User: What surface does this nanobody cover on FliS, the flagellar export chaperone from Nocardioides?

Target: MYSNPGYSNPGPRADARAAYLGNSVATASPAQLLIMLYERLVLDVRRGLEAQEQHRVGEAHQHLVHAQEIVLELRSSLDTDAWEGGPALASIYDFLHLQLIRANVKKDAELTRGCLALVEDLCATWRQAALAAAQAA

Starting nanobody: QVQLVESGGGLVQAGGSLRLSCVVSGSTSNYNVAGWYRQAPGKQRELVAAILRSGITLYVDSVKGRFTISKDNAKKTVYLQMNSLKPEDTADYFCNLMNLRRPDDDVWGQGTQVTVSS

The two are predicted to dock like this:
């Protein structure tokens, strides 16, 4: 029914995201922690970008290293066998991790801005999936 | 095998401070998140703050800027420093260890009561 939106850097599909959160939601705490990790990731990338634009190199580094560590935690917590979308999400995390390293090393605000857009989309998607899972229960 | 013992709760006036401690006995190698949760009477238990093995900290919005989670690996202790306490912070506070990959294998303490008087 809906046309393919043309989104070139895909987040997980809503049904696959619900399954991923479902594996984490057996207690409400793990799903909440995953959403909070995404929210902190968005915050760190945003603060890193702001610091880069203000030429505050040390602050940008701190925020972007924190962002890299969050992506690694998300990656290591992903059970790629648990649902159909696991391998694709793992690839997105691997890509994001590399891009955050490059953005930090090169002090490249445009790379950071691209990372921010991606993490904001992922965060919004997981919030929507978490709301859908809570309503179905 | 793994046991968590909380302490440091009590009665405090609004605006005051408390430091909660959670002493861990046993091996922590299977866990990558330590957290503080709270439960007010008649309400569901909610996450307050978490700290990852890497040292990254997470806070719910209602406590950001007021609470600080930290750990001392040598003492196997997780702390929650609570400043600028409000009556709505009144709850039983619980320490938890979990592994995000296997969240059903988490461990809980027995809790410590915090009461904030207005």
């Amino acid at each position: 029914m809906y046309s393919n939106p043309g989104y070139s850097n895909p987040g997980p599909r809503a049904d696959a995201r619900a399954a991923y959160l479902g594996n984490s939601v057996a207690t409400a705490s793990p799903a909440q922690l995953l959403i909070m990790l995404y929210e902190r990731l968005v915050l760190d990338v945003r603060r890193g970008l702001e610091a880069q634009e203000q030429h505050r190199v040390g602050e940008a580094h701190q925020h972007l290293v924190h962002a890299q560590e969050i992506v690694l935690e998300l990656r290591s917590s992903l059970d790629t066998d648990a649902w159909e979308g696991g391998p694709a999400l793992a690839s997105i995390y691997d890509f994001l991790h590399l891009q955050l390293i490059r953005a930090n090393v090169k002090k490249d605000a445009e790379l950071t801005r691209g990372c921010l857009a991606l993490v904001e989309d992922l965060c919004a998607t997981w919030r929507q999936a978490a709301l859908a899972a809570a309503q179905a229960a | 095998q793994v046991q968590l013992v909380e302490s440091g709760g009590g009665l405090v006036q609004a605006g005051g401070s408390l430091r909660l401690s959670c002493v861990v006995s046993g091996s922590t190698s299977n866990y990558n998140v330590a957290g503080w949760y709270r439960q007010a009477p008649g309400k569901q238990r909610e996450l307050v703050a978490a700290i990852l093995r890497s040292g990254i900290t997470l806070y719910v919005d209602s406590v950001k800027g007021r609470f600080t989670i930290s750990k001392d690996n040598a003492k196997k202790t997780v702390y929650l420093q609570m400043n600028s306490l409000k009556p709505e912070d009144t709850a039983d506070y619980f320490c938890n260890l979990m592994n995000l990959r296997r969240p059903d294998d988490d461990v809980w303490g027995q809790g410590t009561q915090v009461t904030v008087s207005s």

Advisor: A mostly helical patch, where Pro30, Leu33, Met36 and Leu37 offer nonpolar surface beside Arg40, Glu73 and Ser77. All structures and outcomes here are model predictions, plausible but unverified. Numbering is sequential along each chain, with no antibody scheme. Mutations are always in the binder, and each step is compared with the baseline, the best design so far.

User: What is the expected outcome of Arg101Asn with Pro103Trp, in CDR3?

Advisor: Probably much diminished binding. Arg101 grazes the target's Ser76 to Asp79, and Pro103 rests on target Pro30. The variant has no reliable pose, so the cause is unclear.

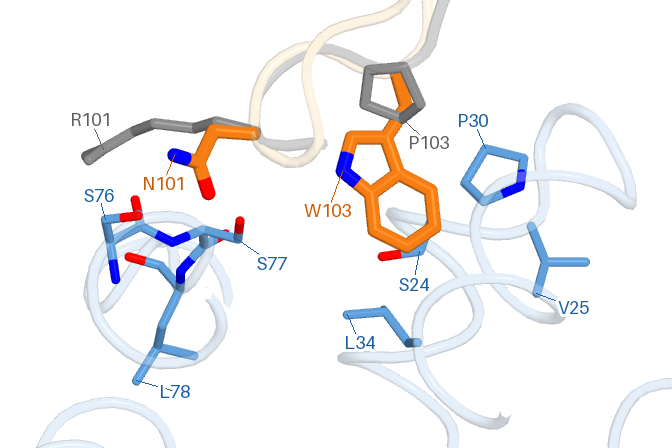
Arg101Asn and Pro103Trp overlaid on the earlier pose near target Pro30 and Ser77, with old side chains gray, new ones orange and target residues blue. Throughout, dashed lines are the polar contacts of just the one model drawn; the discussion ignores those that don't recur across predictions.

User: Do Leu58Tyr in CDR2 and Asp104Gly in CDR3 make a weaker or stronger partner?

Advisor: Far weaker, it appears, with no dependable placement. Asp104 hardly reaches target Thr27, whereas Leu58 lies against target Met36 and Leu37, where tyrosine may fit poorly.

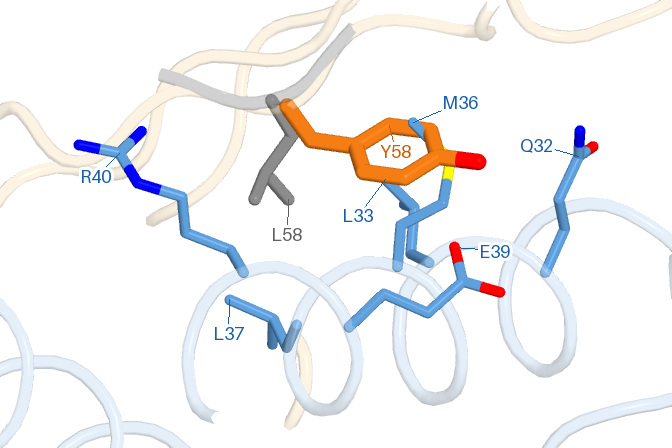
Leu58Tyr overlaid on the earlier pose, by target Met36 and Leu37.

User: Weaker or stronger: Leu52Thr with Leu58Tyr, both in CDR2?

Advisor: Much weaker, by prediction, and again the pose is uncertain. Both leucines touch target Leu37, and Leu52 also meets Glu73. Threonine plausibly covers less of that surface.

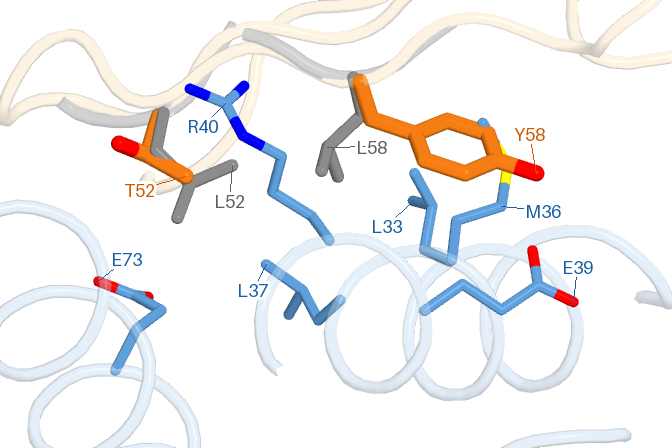
Leu52Thr and Leu58Tyr overlaid on the earlier pose, near target Leu37 and Glu73.

User: What happens to affinity with Leu52Phe and Arg101Lys?

Advisor: Predicted affinity rises sharply, and this becomes the baseline. Phe52 keeps target Leu37 and Glu73, perhaps covering them more fully, while Lys101 settles against target Ser77 and Asp79, which arginine only brushes. Either could be responsible. Binder Met98 moves from target Leu33 to Pro30, and binder Thr57 loses its backbone hydrogen bond to Arg40.

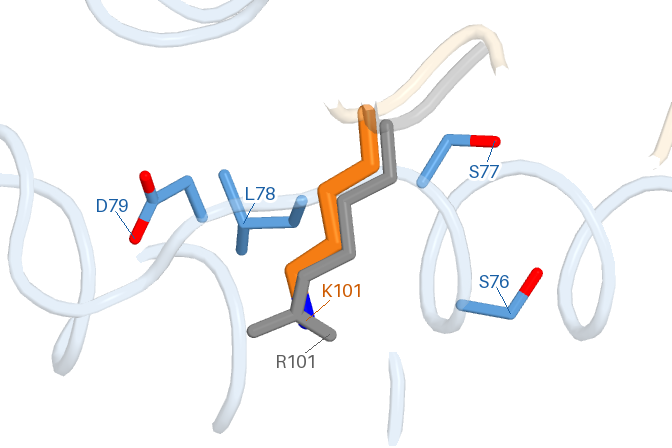
Arg101Lys beside target Ser77 and Asp79.

User: Are Leu58Lys and, in CDR3, Leu100Trp tolerated?

Advisor: No, much of the predicted affinity is lost, along with any credible pose. Lysine brings charge to a nonpolar spot, and tryptophan may crowd Leu100's place among target Pro30, Leu33 and Ser77.

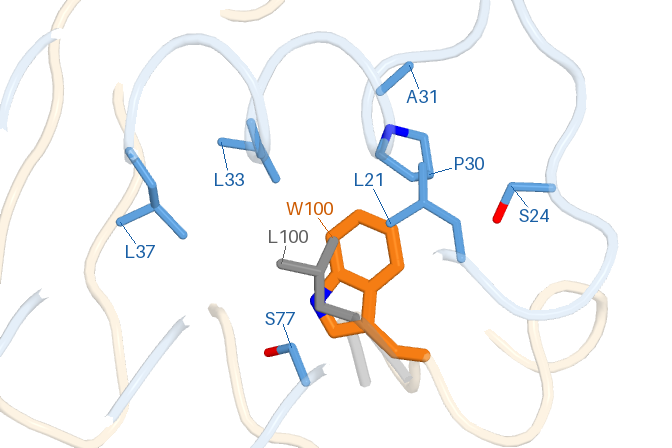
Leu100Trp overlaid on the earlier pose, near target Pro30, Leu33 and Ser77.

User: With Met98Val, Leu100Val and Lys101Gln, all in CDR3, does binding stay the same?

Advisor: No, it is predicted to decrease. The binder shifts: Val98 keeps target Pro30, but Val100 trades Pro30 and Ser77 for Leu34. Gln101 leaves target Asp79 and hydrogen-bonds to Ser77, Tyr93 and the Leu74 backbone. These gains apparently fall short, and framework Tyr37 loses its hydrogen bond to target Ser29.

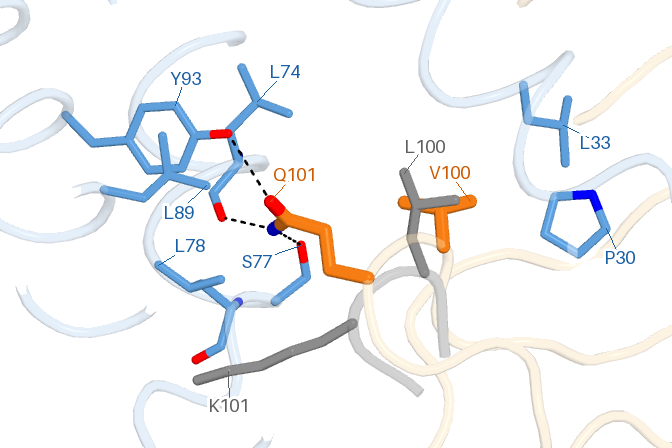
Leu100Val and Lys101Gln near target Leu33, Ser77 and Tyr93, with the old binder overlaid on the new pose.

User: What should we expect from Leu58Glu, Tyr59Asn and Leu100Ile?

Advisor: Probably diminished binding. Glu58 forms a salt bridge with target Arg40 but abandons Met36 and Leu37, while Ile100 exchanges Pro30 and Leu33 for Leu34. Its CDR2 position leaves residue 59 marginal either way. The lost nonpolar contacts may outweigh the charge pair, though binder hydrogen bonds from Asn32 and Tyr37 also disappear.

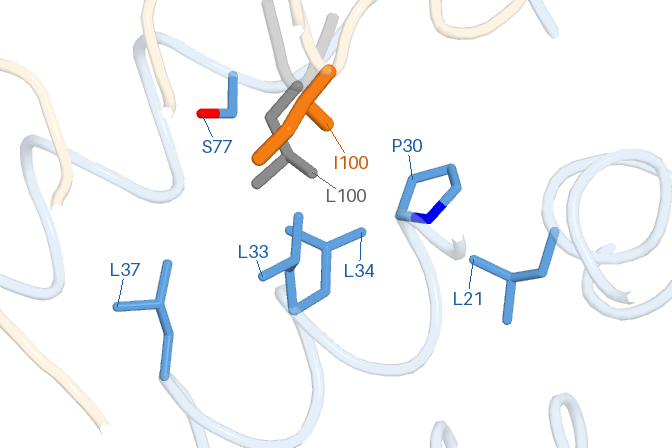
Leu100Ile among target Pro30, Leu33, Leu34 and Ser77.

User: Is the variant with Phe52Leu and Ile56Leu, in CDR2, a weaker or stronger partner?

Advisor: Much weaker, it seems, with no trustworthy pose. Reverting Phe52 may undo part of the earlier gain, and leucine branches differently from Ile56, which nestles against target Glu69, Ile70 and Glu73.

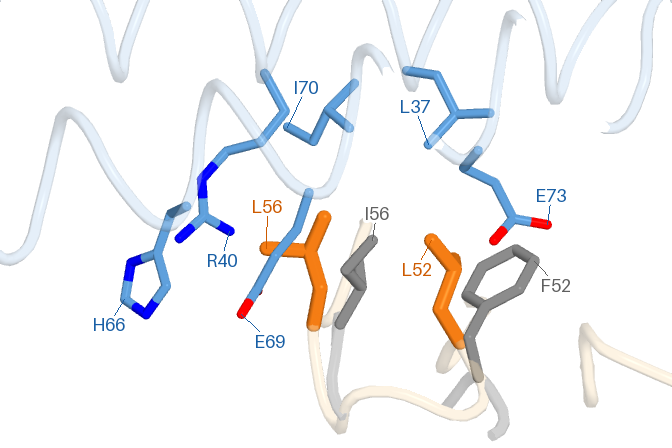
Phe52Leu and Ile56Leu near target Leu37, Ile70 and Glu73.

User: Weaker or stronger: Phe52Tyr with Ser54Tyr, also in CDR2?

Advisor: Weaker, in the model. Tyr52 keeps the old contacts and adds a hydrogen bond to the target's Leu33 backbone. Tyr54 engages target Glu73, which serine scarcely reaches. Binder Asn32 loses its bond to Glu73, but the contacts do not clearly explain the decline.

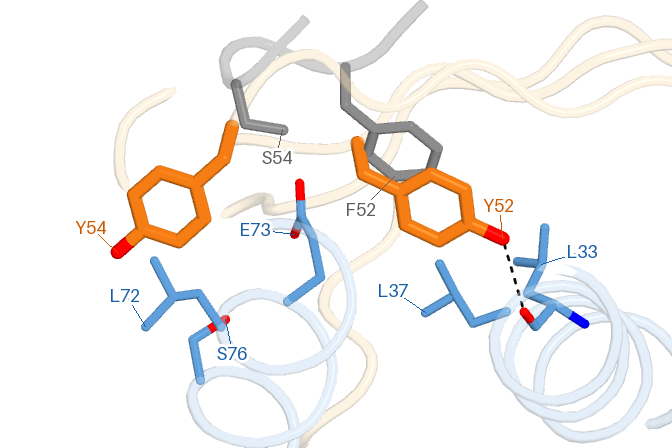
Phe52Tyr and Ser54Tyr by target Leu33, Leu37 and Glu73.

User: How does affinity respond to Asn32Tyr, in CDR1, with Leu100Phe?

Advisor: Computed affinity falls steeply. Tyr32 gives up asparagine's hydrogen bond to target Glu73 and finds no lasting partner, though binder Ser54 now bonds there. Phe100 holds target Leu33 and Ser77 but loses Pro30. Either ring may be too bulky.

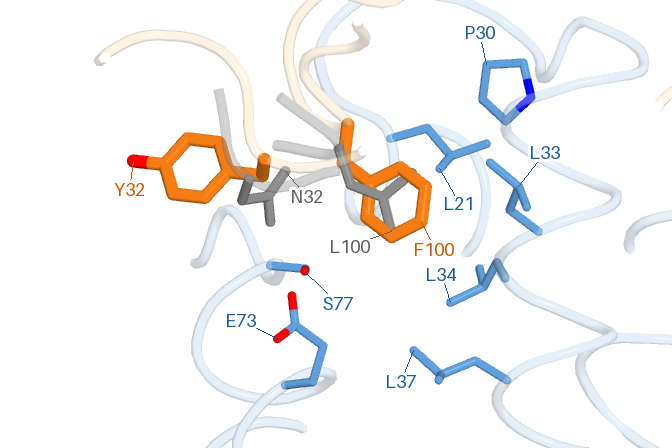
Asn32Tyr and Leu100Phe near target Pro30, Leu33 and Glu73.

User: Can the binder take Asn32Phe, Leu58Gly and Tyr59Asp without losing affinity?

Advisor: No, the predicted loss is large and the pose unresolved. Phenylalanine cannot make Asn32's hydrogen bond, and glycine has no side chain to cover target Met36 and Leu37. Tyr59 only skims Met36.

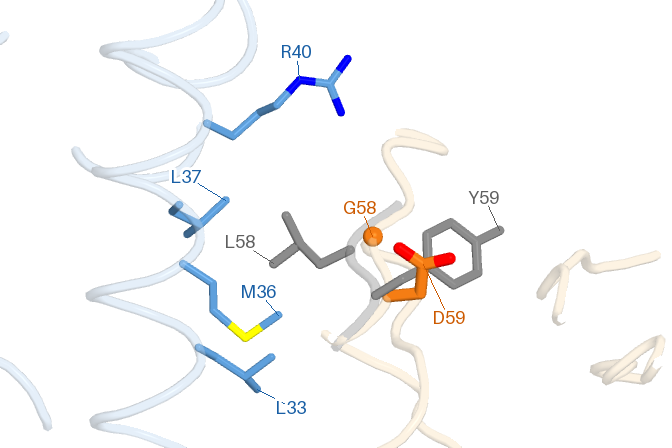
Leu58Gly and Tyr59Asp overlaid on the earlier pose, near target Met36 and Leu37.

User: If Asn32Ser and Pro103Gln are the only differences, is binding unchanged?

Advisor: No, it is expected to increase, and both carry forward. Ser32 makes no stable contact, but binder Ser54 takes up a hydrogen bond to target Glu73, so asparagine's bond looks dispensable. Gln103 keeps target Pro30 while releasing Leu21, and binder Leu100 gains target Leu34, which may help.

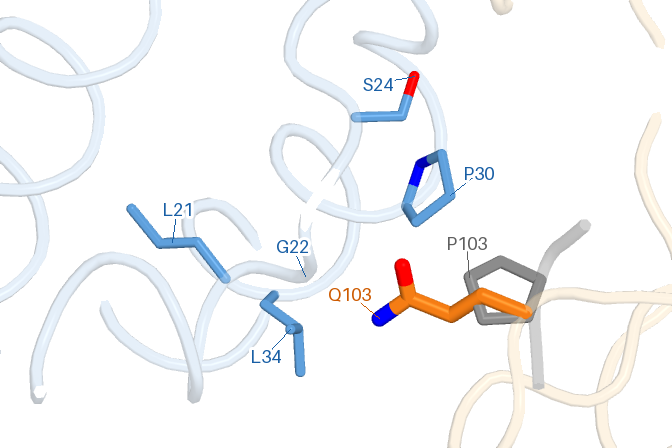
Pro103Gln near target Leu21, Ser24 and Pro30.

User: What is the likely outcome of Phe52Ile with Met98Phe?

Advisor: Probably greatly diminished binding, with no convincing pose. Isoleucine removes the flat ring from target Leu37 and Glu73, while Phe98 puts a rigid one where flexible methionine meets target Pro30.

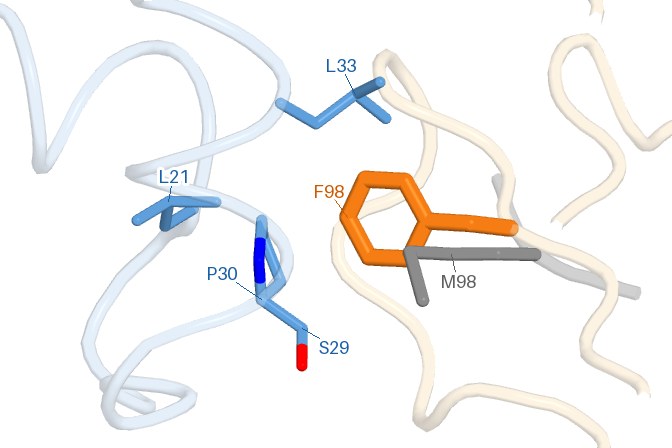
Met98Phe near target Pro30 and Leu33.

User: Do Met98Gln, Leu100Met and Asp106Glu, in CDR3, give a weaker or stronger partner?

Advisor: Stronger, it appears, making this the baseline. Gln98 retains target Pro30, Met100 retains Pro30, Leu33, Leu34 and Ser77, and residue 106 still has no regular partner. Unchanged contacts leave the gain unexplained, though flexible methionine may fit more snugly.

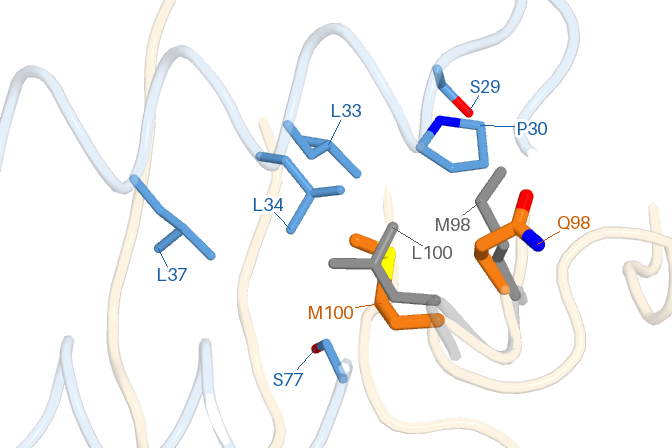
Met98Gln and Leu100Met by target Pro30, Leu33, Leu34 and Ser77.

User: Weaker or stronger: Ser32Arg, Ala50Leu in CDR2, and Asp104Ala?

Advisor: Far weaker, as modelled. Arg32 gains a salt bridge to target Glu73 and a hydrogen bond to Ser76, Leu50 reaches target Leu33 and Met36, and residue 104 stays uninvolved. But the binder moves, pulling framework Leu47 off target Gln32 and Leu33, and Gln98 off Pro30. The added bulk may displace it.

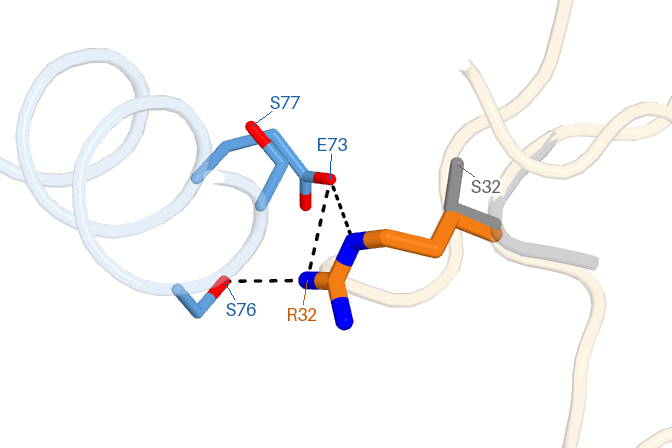
Ser32Arg near target Glu73, Ser76 and Ser77, with the old binder overlaid on the new pose.

User: What do Phe52Lys, Gln98Lys and Asp104Tyr do to affinity?

Advisor: Predicted affinity falls a long way. Lys52 forms a salt bridge with target Glu73 but leaves Leu37, probably a poor exchange. Lys98 keeps target Pro30 and Tyr104 joins it there, while binder Ile56 loses target Glu69 and Met100 loses Ser77.

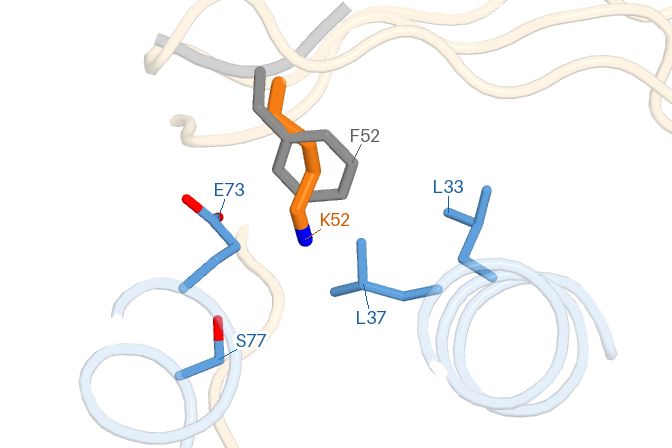
Phe52Lys by target Leu37 and Glu73.

User: Are Ile56Pro and Lys101Arg tolerated?

Advisor: No, expected affinity drops heavily. Pro56 keeps target Glu69 and Ile70 but loses Glu73, and may strain CDR2. Arg101 swaps contact with target Ser77 and Asp79 for hydrogen bonds to the Ser76 and Leu78 backbone, apparently without compensating.

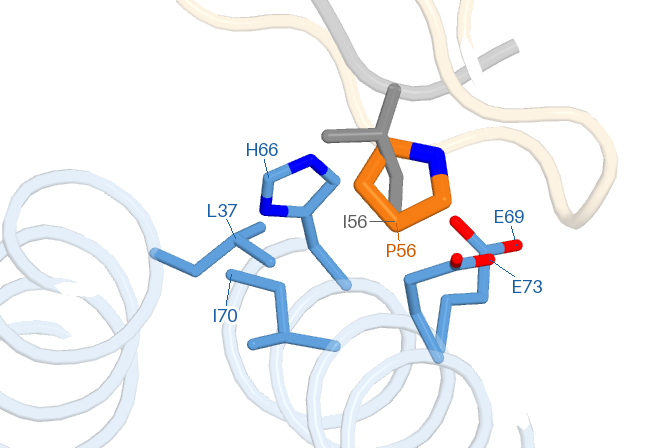
Ile56Pro near target Glu69, Ile70 and Glu73.

User: With Leu58Phe, Met100Asn and Lys101His, does binding remain the same?

Advisor: No, it is predicted to decrease greatly. In a shifted pose, Phe58 adds target Arg40 to the old contacts, and His101 leaves Asp79 for a site including target Leu78, Tyr93 and Trp126. Small, polar Asn100 only brushes its surroundings, and losing methionine's nonpolar contact is a plausible cost.

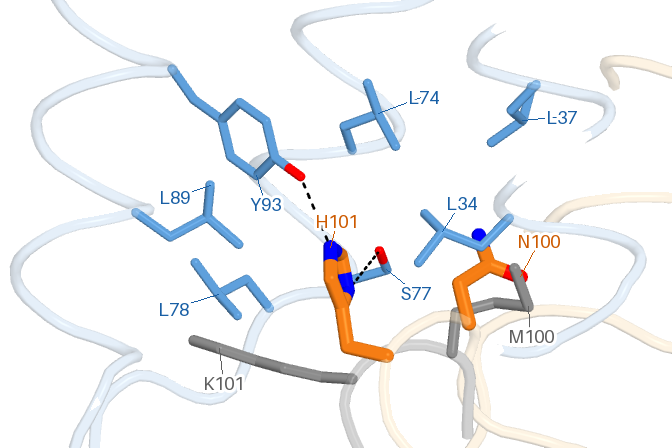
Met100Asn and Lys101His near target Leu34, Ser77 and Tyr93, with the old binder overlaid on the new pose.

User: Which design comes out best?

Advisor: The one carrying Asn32Ser, Leu52Phe, Met98Gln, Leu100Met, Arg101Lys, Pro103Gln and Asp106Glu. Its predicted binding is far better than the start's, and its modelled interface is confident.

Final nanobody: QVQLVESGGGLVQAGGSLRLSCVVSGSTSNYSVAGWYRQAPGKQRELVAAIFRSGITLYVDSVKGRFTISKDNAKKTVYLQMNSLKPEDTADYFCNLQNMKRQDDEVWGQGTQVTVSS

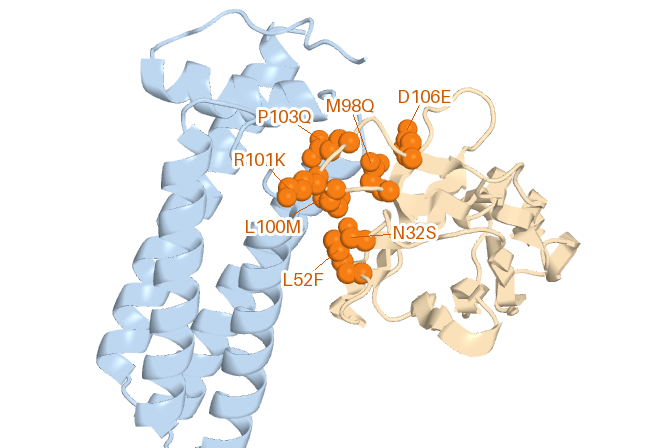
The final complex, with the target pale blue, the binder pale orange and side chains that differ from the start as orange spheres.

User: So what does this target want from a binder?

Advisor: The predictions favor nonpolar coverage of the target's Pro30 to Leu37 stretch: framework Leu47 over Leu33 and Met36, Leu58 over Met36 and Leu37, a phenylalanine ring at 52 between Leu37 and Glu73, and flexible Met100 spanning Pro30, Leu33, Leu34 and Ser77. Binder Ile56 covers target Glu69, Ile70 and Glu73.

Around that core they favor polar side chains: Lys101 by target Asp79, Gln98 and Gln103 at Pro30, and hydrogen bonds from Gln103 to target Ser24 and Tyr37 to Ser29. Binder position 32 seems best kept small.

They disfavor bulk at binder position 32, rings or short side chains at 100, replacing Ile56 or Leu58, and salt bridges bought with nonpolar contact. Since every step combines mutations, each of these preferences remains an inference.